Researcher: A tryptophan sits among the nonpolar side chains of a helix at this site, with an arginine about a turn away. The target is the effector binding domain of a bacterial transcription activator from Rhodobacterales.

Target sequence: MTDIPALEGSMSLPRIQHFPEQPVLVRHADLSMAEIASIDSKGSAILQDVLSYLDANGIEERGAAFFRYDVVDMDGVMSMSFGAQVAEGTLGSDDIRAEILPAGRYVTLNHHGHPDELYDVTVMLMAWAEVRGLRWDVEETPAGDRFAARLEFYHNGPEDPPEQWTSEIRIRLRD

The starting design is a 70-residue minibinder: MSVEEMYDELLELMDKLKEKIEEEGEFSEEDDEILFKILYAIAILYKNPKNPKIQEKAKEIIEELKKLLS

Backbone model:
């Protein structure tokens, strides 16, 4: 008897939540999907540099650290941002910029387990939204799909084994 | 597990979902769990580019789900 393979980890049901504007500090980088997709990736190193900057400058994080997918082209260049939530009015530096995550309705989903599963979870979430008739806040461009806010938050500690990671997908819906 | 076996399981889940919705007359939280299993299986099938006929059938299931839940 055959069964559809289950996740090794677990995920919540998707839900729609409203979030207010959220001030952030981010560093932007253009990377390939391969440079983002692993625990020891270049993307992970950039995020750690941002968090070290915040710590070194006494800037308190007001939420979880994140990857933001700004322009998505899975076969080419991903326009990415890496950062953390901060207090309103927090100033950045040369390459670590102050920005605002837009207010609005978001689809959210929590995942517990190895982050390698997040690709499949995200594909499922995209299909779920399509089936439900939901529209992402996204625009097709020559460089790829430009999202207003498509985020992966990491709620786990830096020493947690990958199989115990707690991650949150948060993607803005069109108004 | 083979791609064809996974597709057969997917069809069984589709039948189960249809039956539950017909019995209940509306979509429930238990139906969401079945829906997520269907959509997760579709995600796995899309990762297998060697069988475009199965991928096309999976797309047909997404369209069927849209009609079912409309």
């Amino acid at each position: 008897m055959t069964d559809i393979p289950a996740l090794e980890g677990s995920m919540s049901l998707p839900r729609i939540q409203h979030f207010p504007e959220q001030p952030v500090l981010v560093r932007h980088a253009d990377l390939s999907m391969a440079e983002i997709a692993s625990i020891d990736s270049k993307g992970s190193a950039i995020l750690q540099d941002v968090l070290s900057y915040l710590d070194a400058n006494g800037i308190e994080e007001r939420g979880a650290a994140f990857f933001r997918y700004d322009v998505v082209d899975m076969d080419g260049v991903m326009s990415m941002s890496f950062g953390a939530q901060v207090a309103e009015g927090t100033l950045g530096s040369d390459d670590i910029r102050a920005e605002i995550l837009p207010a609005g309705r978001y689809v959210t989903l929590n995942h517990h387990g190895h982050p390698d599963e997040l690709y499949d979870v995200t594909v499922m979430l995209m299909a779920w939204a399509e089936v439900r008739g939901l529209r992402w806040d996204v625009e097709e461009t020559p460089a790829g799909d430009r999202f207003a806010a498509r985020l992966e938050f990491y709620h786990n500690g830096p020493e947690d084994p990958p199989e115990q990671w707690t991650s949150e997908i948060r993607i803005r819906l069109r108004d | 597990m083979s791609v064809e076996e996974m597709y057969d399981e997917l069809l069984e889940l589709m039948d189960k979902l249809k039956e539950k919705i017909e019995e209940e007359g509306e979509f429930s939280e238990e139906d969401d769990e079945i829906l997520f299993k269907i959509l997760y299986a579709i995600a796995i099938l899309y990762k297998n580019p060697k069988n475009p006929k199965i991928q096309e059938k999976a797309k047909e299931i997404i369209e069927e789900l849209k009609k079912l839940l409309s």

Modeller: Every structure here is predicted, and every binding verdict is computed from those structures rather than measured. The tryptophan is the target's W128. The binder's second helix lies against it and the target's M124 and A127, its first helix meets the target's N-terminal loop, and its third reaches the target's E130 and V131.

Researcher: The first mutation is I44K, in the binder's second helix, where I44 has no steady contact with the target. What is the net effect on binding?

Modeller: A predicted gain, so this variant becomes the current lead. K44 packs against the target's P5 and forms a salt bridge with its D120. The binder's Y40 also picks up those residues, and its L10 meets the target's I4. Lysine probably suits the spot because its long stem can lie against proline while its charged tip reaches the aspartate.

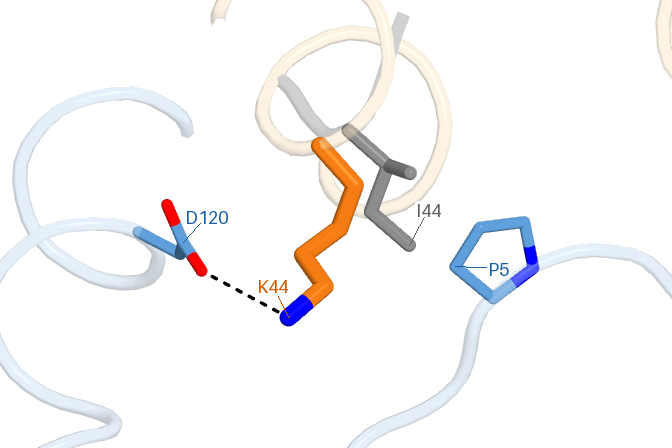
I44K beside the target's P5 and D120, with the old side chain gray, the new one orange and target residues blue. Throughout, dashed lines are the polar contacts of just the one model drawn; the text follows the consensus of the predictions, so the two can differ.

Researcher: The binder's F27, in a loop, rests against the target's R132. What would you expect F27H to do to binding strength?

Modeller: Probably weaken it greatly. No convincing bound arrangement emerges, so there are no new contacts to interpret. Histidine is smaller and more polar, and may be a poor substitute for a phenyl ring beside arginine.

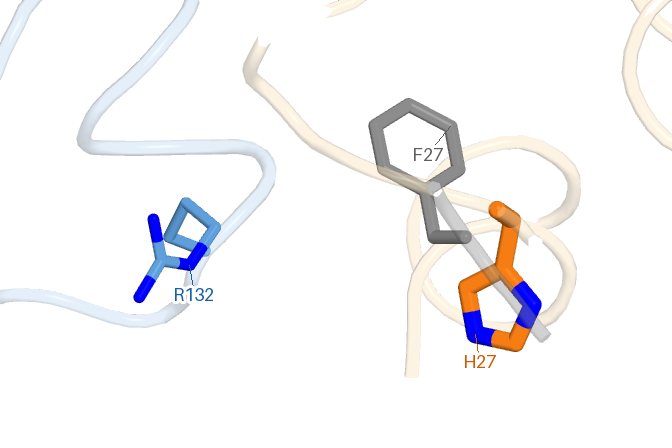
F27H with the target's R132.

Researcher: Next is M1Y/E9S. The binder's M1 touches the target's D3. Its E9, in the first helix, packs against the target's T2 and I4 and hydrogen-bonds to T2 and the D3 backbone. True or false: this pair favors binding relative to the current lead.

Modeller: False; it is predicted to disfavor binding. Y1 still touches D3, but S9 keeps only I4. Serine may be too short to make those hydrogen bonds, though I can't separate its effect from the tyrosine's.

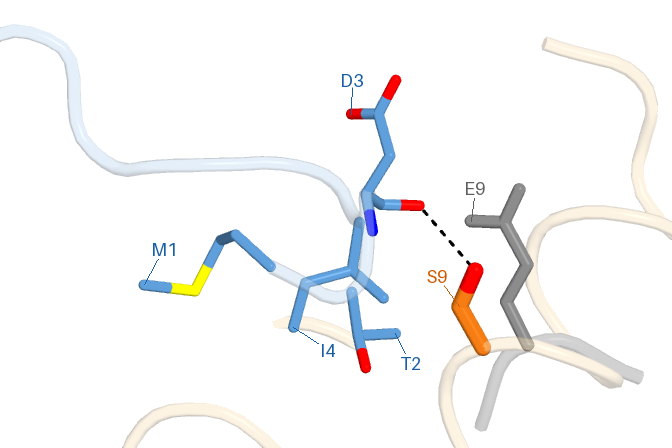
E9S with the target's M1, T2, D3 and I4.

Researcher: In the binder's second helix, L39 sits against the target's M124, A127 and W128, and A41 against its I4. What happens to binding in the L39V/A41M variant?

Modeller: It likely goes down sharply, and the binder has no reliable placement. Valine shortens the reach into a nonpolar patch and is less comfortable in a helix, while methionine might crowd I4. Either or both could be responsible.

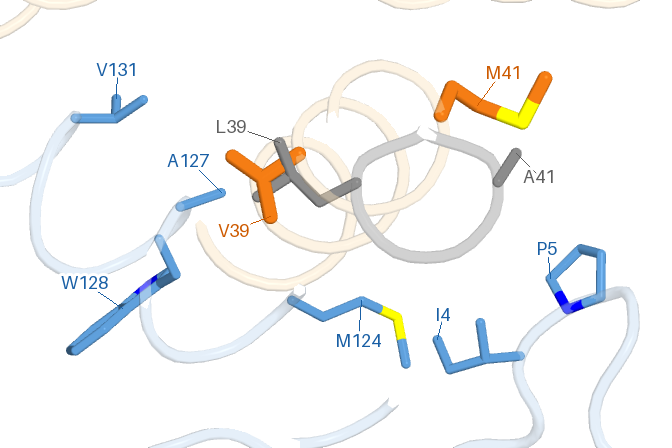
L39V/A41M with the target's I4, P5, M124, A127, W128 and V131.

Researcher: Take L39N alone, replacing that same leucine against the target's M124, A127 and W128. Does it make the binder stickier?

Modeller: No, far less sticky by prediction, again without a trustworthy complex. Asparagine is roughly leucine's shape but polar. I infer that this patch offers its amide too little to make up for leaving water.

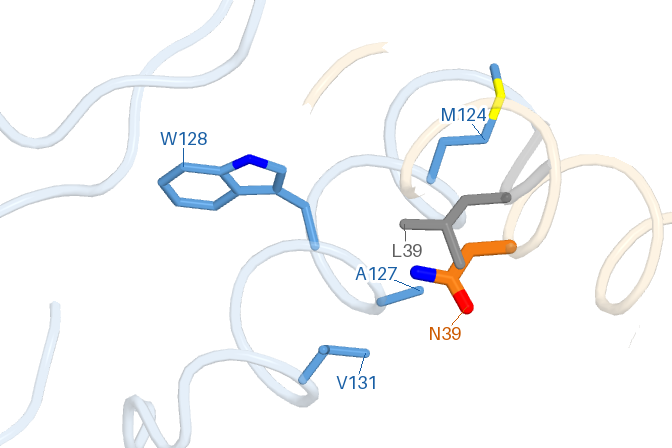
L39N with the target's M124, A127, W128 and V131.

Researcher: The binder's K47, in the second helix, touches the target's Y119 and forms a salt bridge with its D120. After K47Q, how well does it bind?

Modeller: Probably less well than before. Q47 keeps Y119 and hydrogen-bonds to D120, while the binder's Y40 loses the target's V121. A neutral hydrogen bond seems not to replace a positive charge near this aspartate.

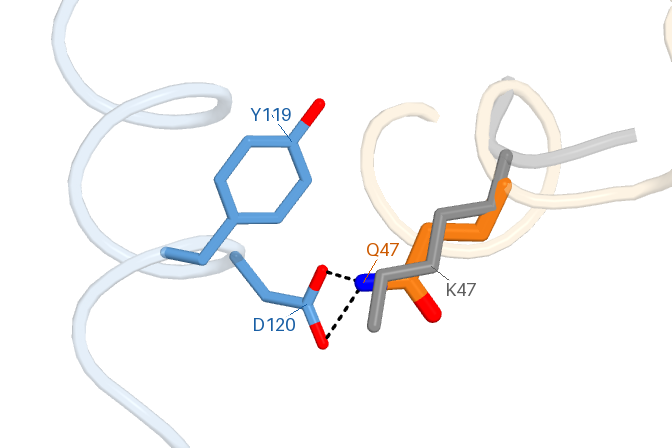
K47Q with the target's Y119 and D120.

Researcher: The binder's F36, also in the second helix, lies between the target's loop residues M11, L13 and P14 and its helix residues M124 and W128. What is the net effect of F36M?

Modeller: A large predicted gain, and it joins I44K in the current lead. M36 keeps those partners except W128. That tryptophan now hydrogen-bonds to the binder's D32 and packs against its L35, although a few contacts with the target's P5 and L13 disappear. Flexible methionine may fit this hollow better than a rigid ring, letting its neighbours settle around W128.

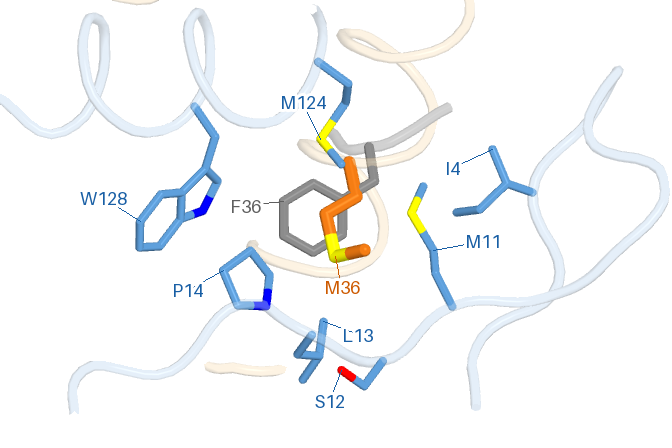
F36M with the target's M11, L13, P14, M124 and W128.

Researcher: Now F27I/A43V. The binder's F27 leans on the target's R132, and A43, in the second helix, touches its V123. What do you expect for binding strength?

Modeller: The pair probably weakens it. I27 still touches R132, and V43 contacts the target's D120, V123 and M124, while the binder's Y40 loses the target's V121. Losing the ring or crowding the helix could each matter, and this variant can't distinguish them.

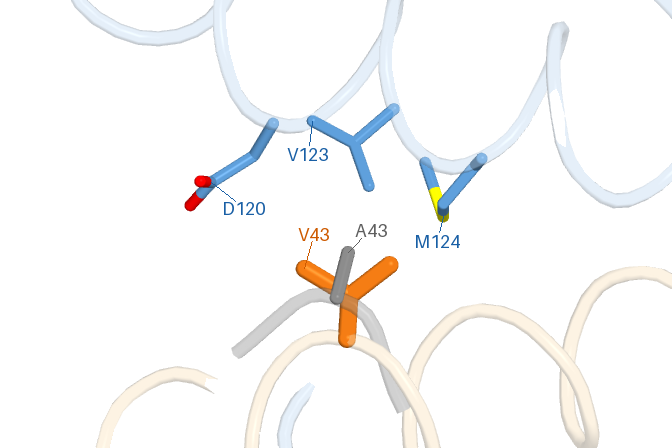
A43V with the target's D120, V123 and M124.

Researcher: L39A trims the binder's leucine against the target's M124, A127 and W128. True or false: it favors binding.

Modeller: False; it is predicted to disfavor binding strongly. A39 touches A127 and W128 but no longer M124, and the binder's K44 loses its packing on the target's D120. Alanine is nonpolar and good in helices, so this result and L39N together suggest that the position needs bulk as well as hydrophobicity.

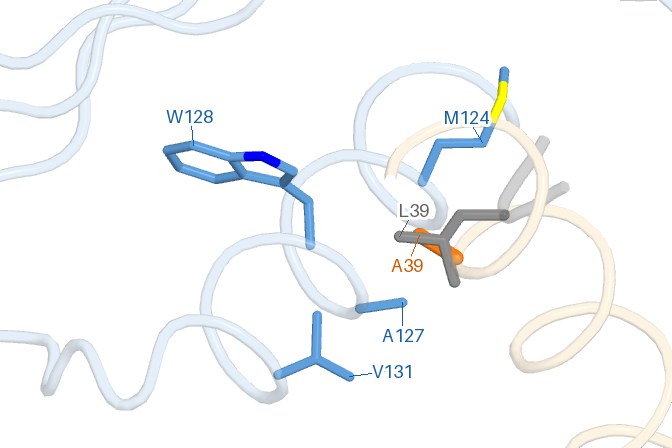
L39A with the target's M124, A127, W128 and V131.

Researcher: In the binder's third helix, K66 lies against the target's E130 and V131, with a salt bridge to E130. What happens to binding with K66L?

Modeller: It likely falls a long way. L66 keeps only V131. The binder's E63 is no longer close to the like-charged E130, but any relief is apparently outweighed by losing the salt bridge. Lysine can serve both the valine and the glutamate, which leucine cannot.

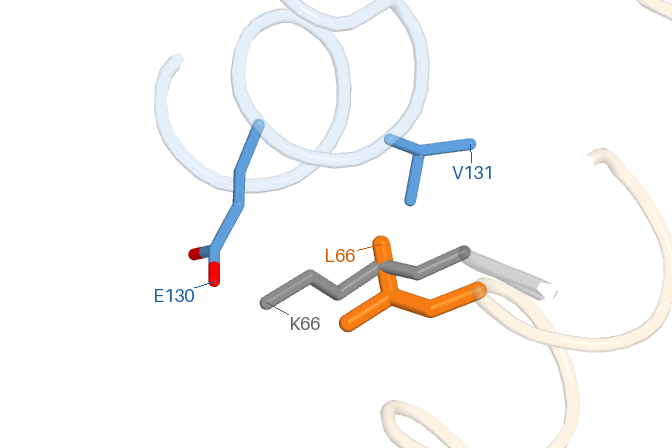
K66L with the target's E130 and V131.

Researcher: Next is E9R/L35M. In the current lead, the binder's E9 touches the target's P5, and L35, in the second helix, packs against its W128 and V131. Is this variant stickier?

Modeller: Yes, it is predicted to be stickier, and both mutations enter the current lead. R9 forms a salt bridge with the target's D3, while M35 keeps W128 and V131. The binder's M6, D32 and A41 regain the target's P5, L13 and I4, respectively. Reversing the charge near an aspartate is a plausible reason, but methionine may also fit better, so neither gets sole credit.

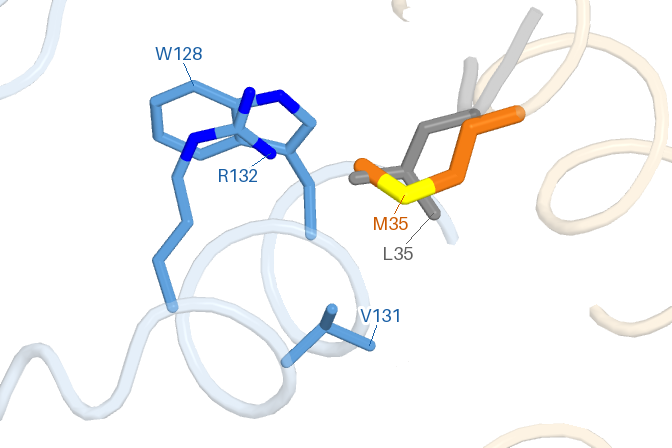
L35M with the target's W128, V131 and R132.

Researcher: The binder's K59, in the third helix, makes no lasting contact with the target. After K59L, how well does it bind?

Modeller: Probably about as well as before, so the current lead stays. L59 doesn't engage the target either, and the binder's I62 slips off the target's E130 at no evident cost. A nonpolar side chain presumably adds little with nothing to pack against.

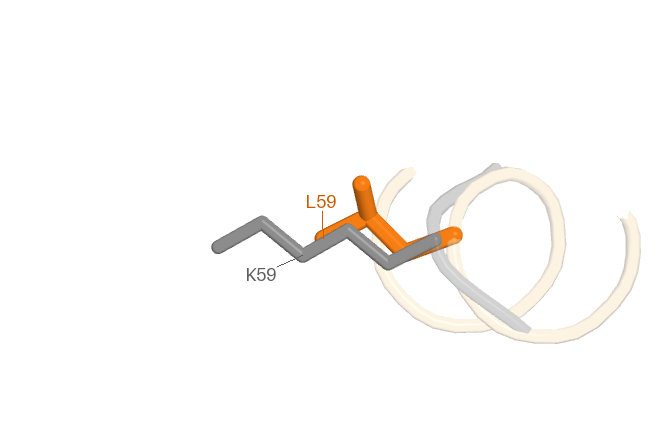
K59L, with no target residue near enough to be drawn.

Researcher: Consider F27H/E33T. The binder's F27 now only grazes the target's R132, and E33, in the second helix, rests on its L13. What is the net effect?

Modeller: A large predicted loss. H27 has no steady partner, and T33 hardly reaches L13. The hydrogen bond from the binder's D32 to the target's W128 goes, as does M35's contact with the target's V131. Together the mutations seem to loosen this end of the second helix.

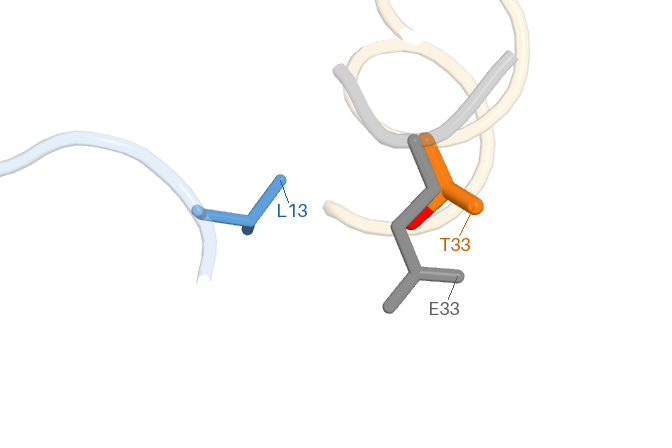
E33T with the target's L13.

Researcher: What would you expect from F27H alone in the current lead, where F27 just brushes the target's R132?

Modeller: It probably weakens binding, though less than the pair does. H27 again finds no steady contact, and the binder's D32 and M35 suffer the same losses even with E33 intact. Its L69 gains the target's V131, which doesn't compensate. Phenylalanine may help position its neighbours, a role its faint direct contact would not reveal.

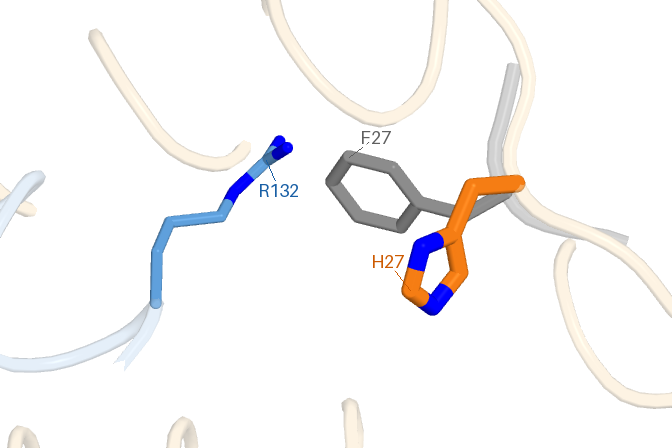
F27H with the target's R132.

Researcher: F27H/L39A changes both the binder's ring near the target's R132 and its leucine against the target's M124, A127 and W128. True or false: the combination favors binding.

Modeller: False; the prediction is far weaker binding. The binder shifts on the target. H27 now packs against R132 and hydrogen-bonds to it, but A39 keeps only M124, and the binder's M6, L10 and M36 lose the target's P5, I4 and L13, respectively. A new hydrogen bond at the edge apparently cannot repay lost packing across the interface.

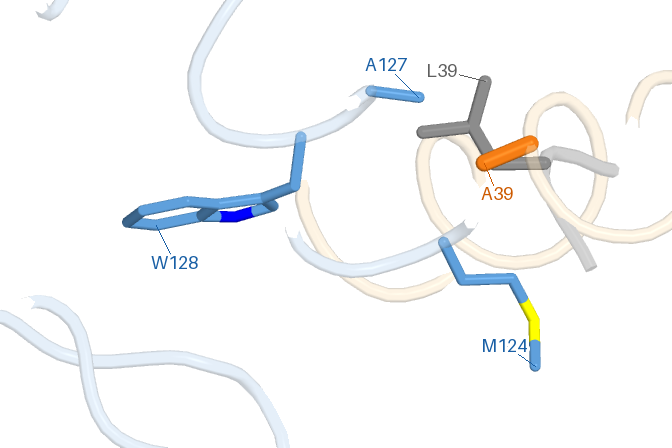
L39A with the target's M124, A127 and W128.

Researcher: The binder's A43 now touches the target's D120, V123 and M124. What happens to binding with A43V alone?

Modeller: It likely goes down. V43 has the same partners, so the contacts don't explain the loss. Alanine may already fill the space, and valine's branching is less favorable in a helix.

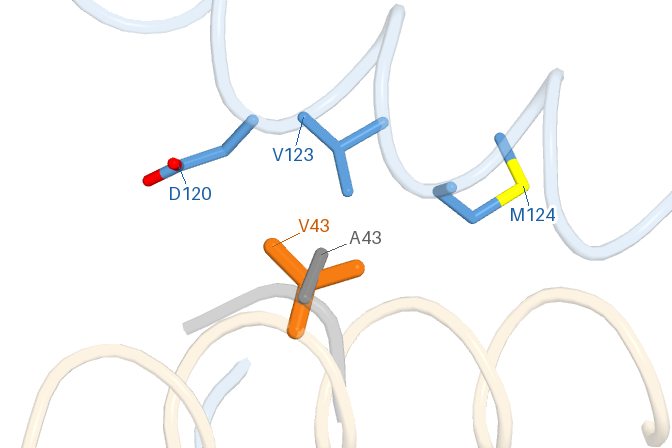
A43V with the target's D120, V123 and M124.

Researcher: Which design is best overall, and what does this target want from a binder?

Modeller: The best carries E9R/L35M/F36M/I44K. It has a confidently modelled interface and is predicted to bind far better than the start.

Its sequence is: MSVEEMYDRLLELMDKLKEKIEEEGEFSEEDDEIMMKILYAIAKLYKNPKNPKIQEKAKEIIEELKKLLS

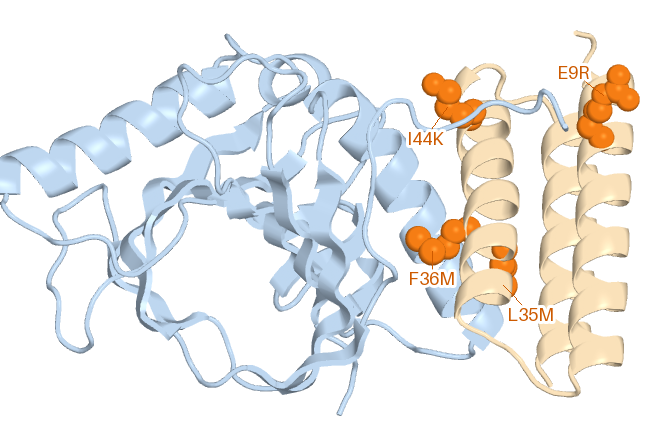
The final complex, with the target pale blue, the binder pale orange and side chains that differ from the start as orange spheres.

Modeller: The predictions favor a closely fitted nonpolar face on the binder's second helix. That means leucine at 39 against the target's M124, A127 and W128, methionine at 36 toward its loop, and a small alanine at 43. Nearby, they favor keeping phenylalanine at 27, and the binder's D32 pairs with the target's W128 and R132.

Around that core they favor positive charges near the target's acids: lysine at 44 and 47 by D120, although K47 touches only Y119 in the final model, and lysine at 66 by E130. Arginine at 9, facing the target's D3, and methionine at 35 are supported only as a pair. They disfavor a small or polar residue at 39, histidine at 27, valine at 43, and neutral replacements at 47 or 66.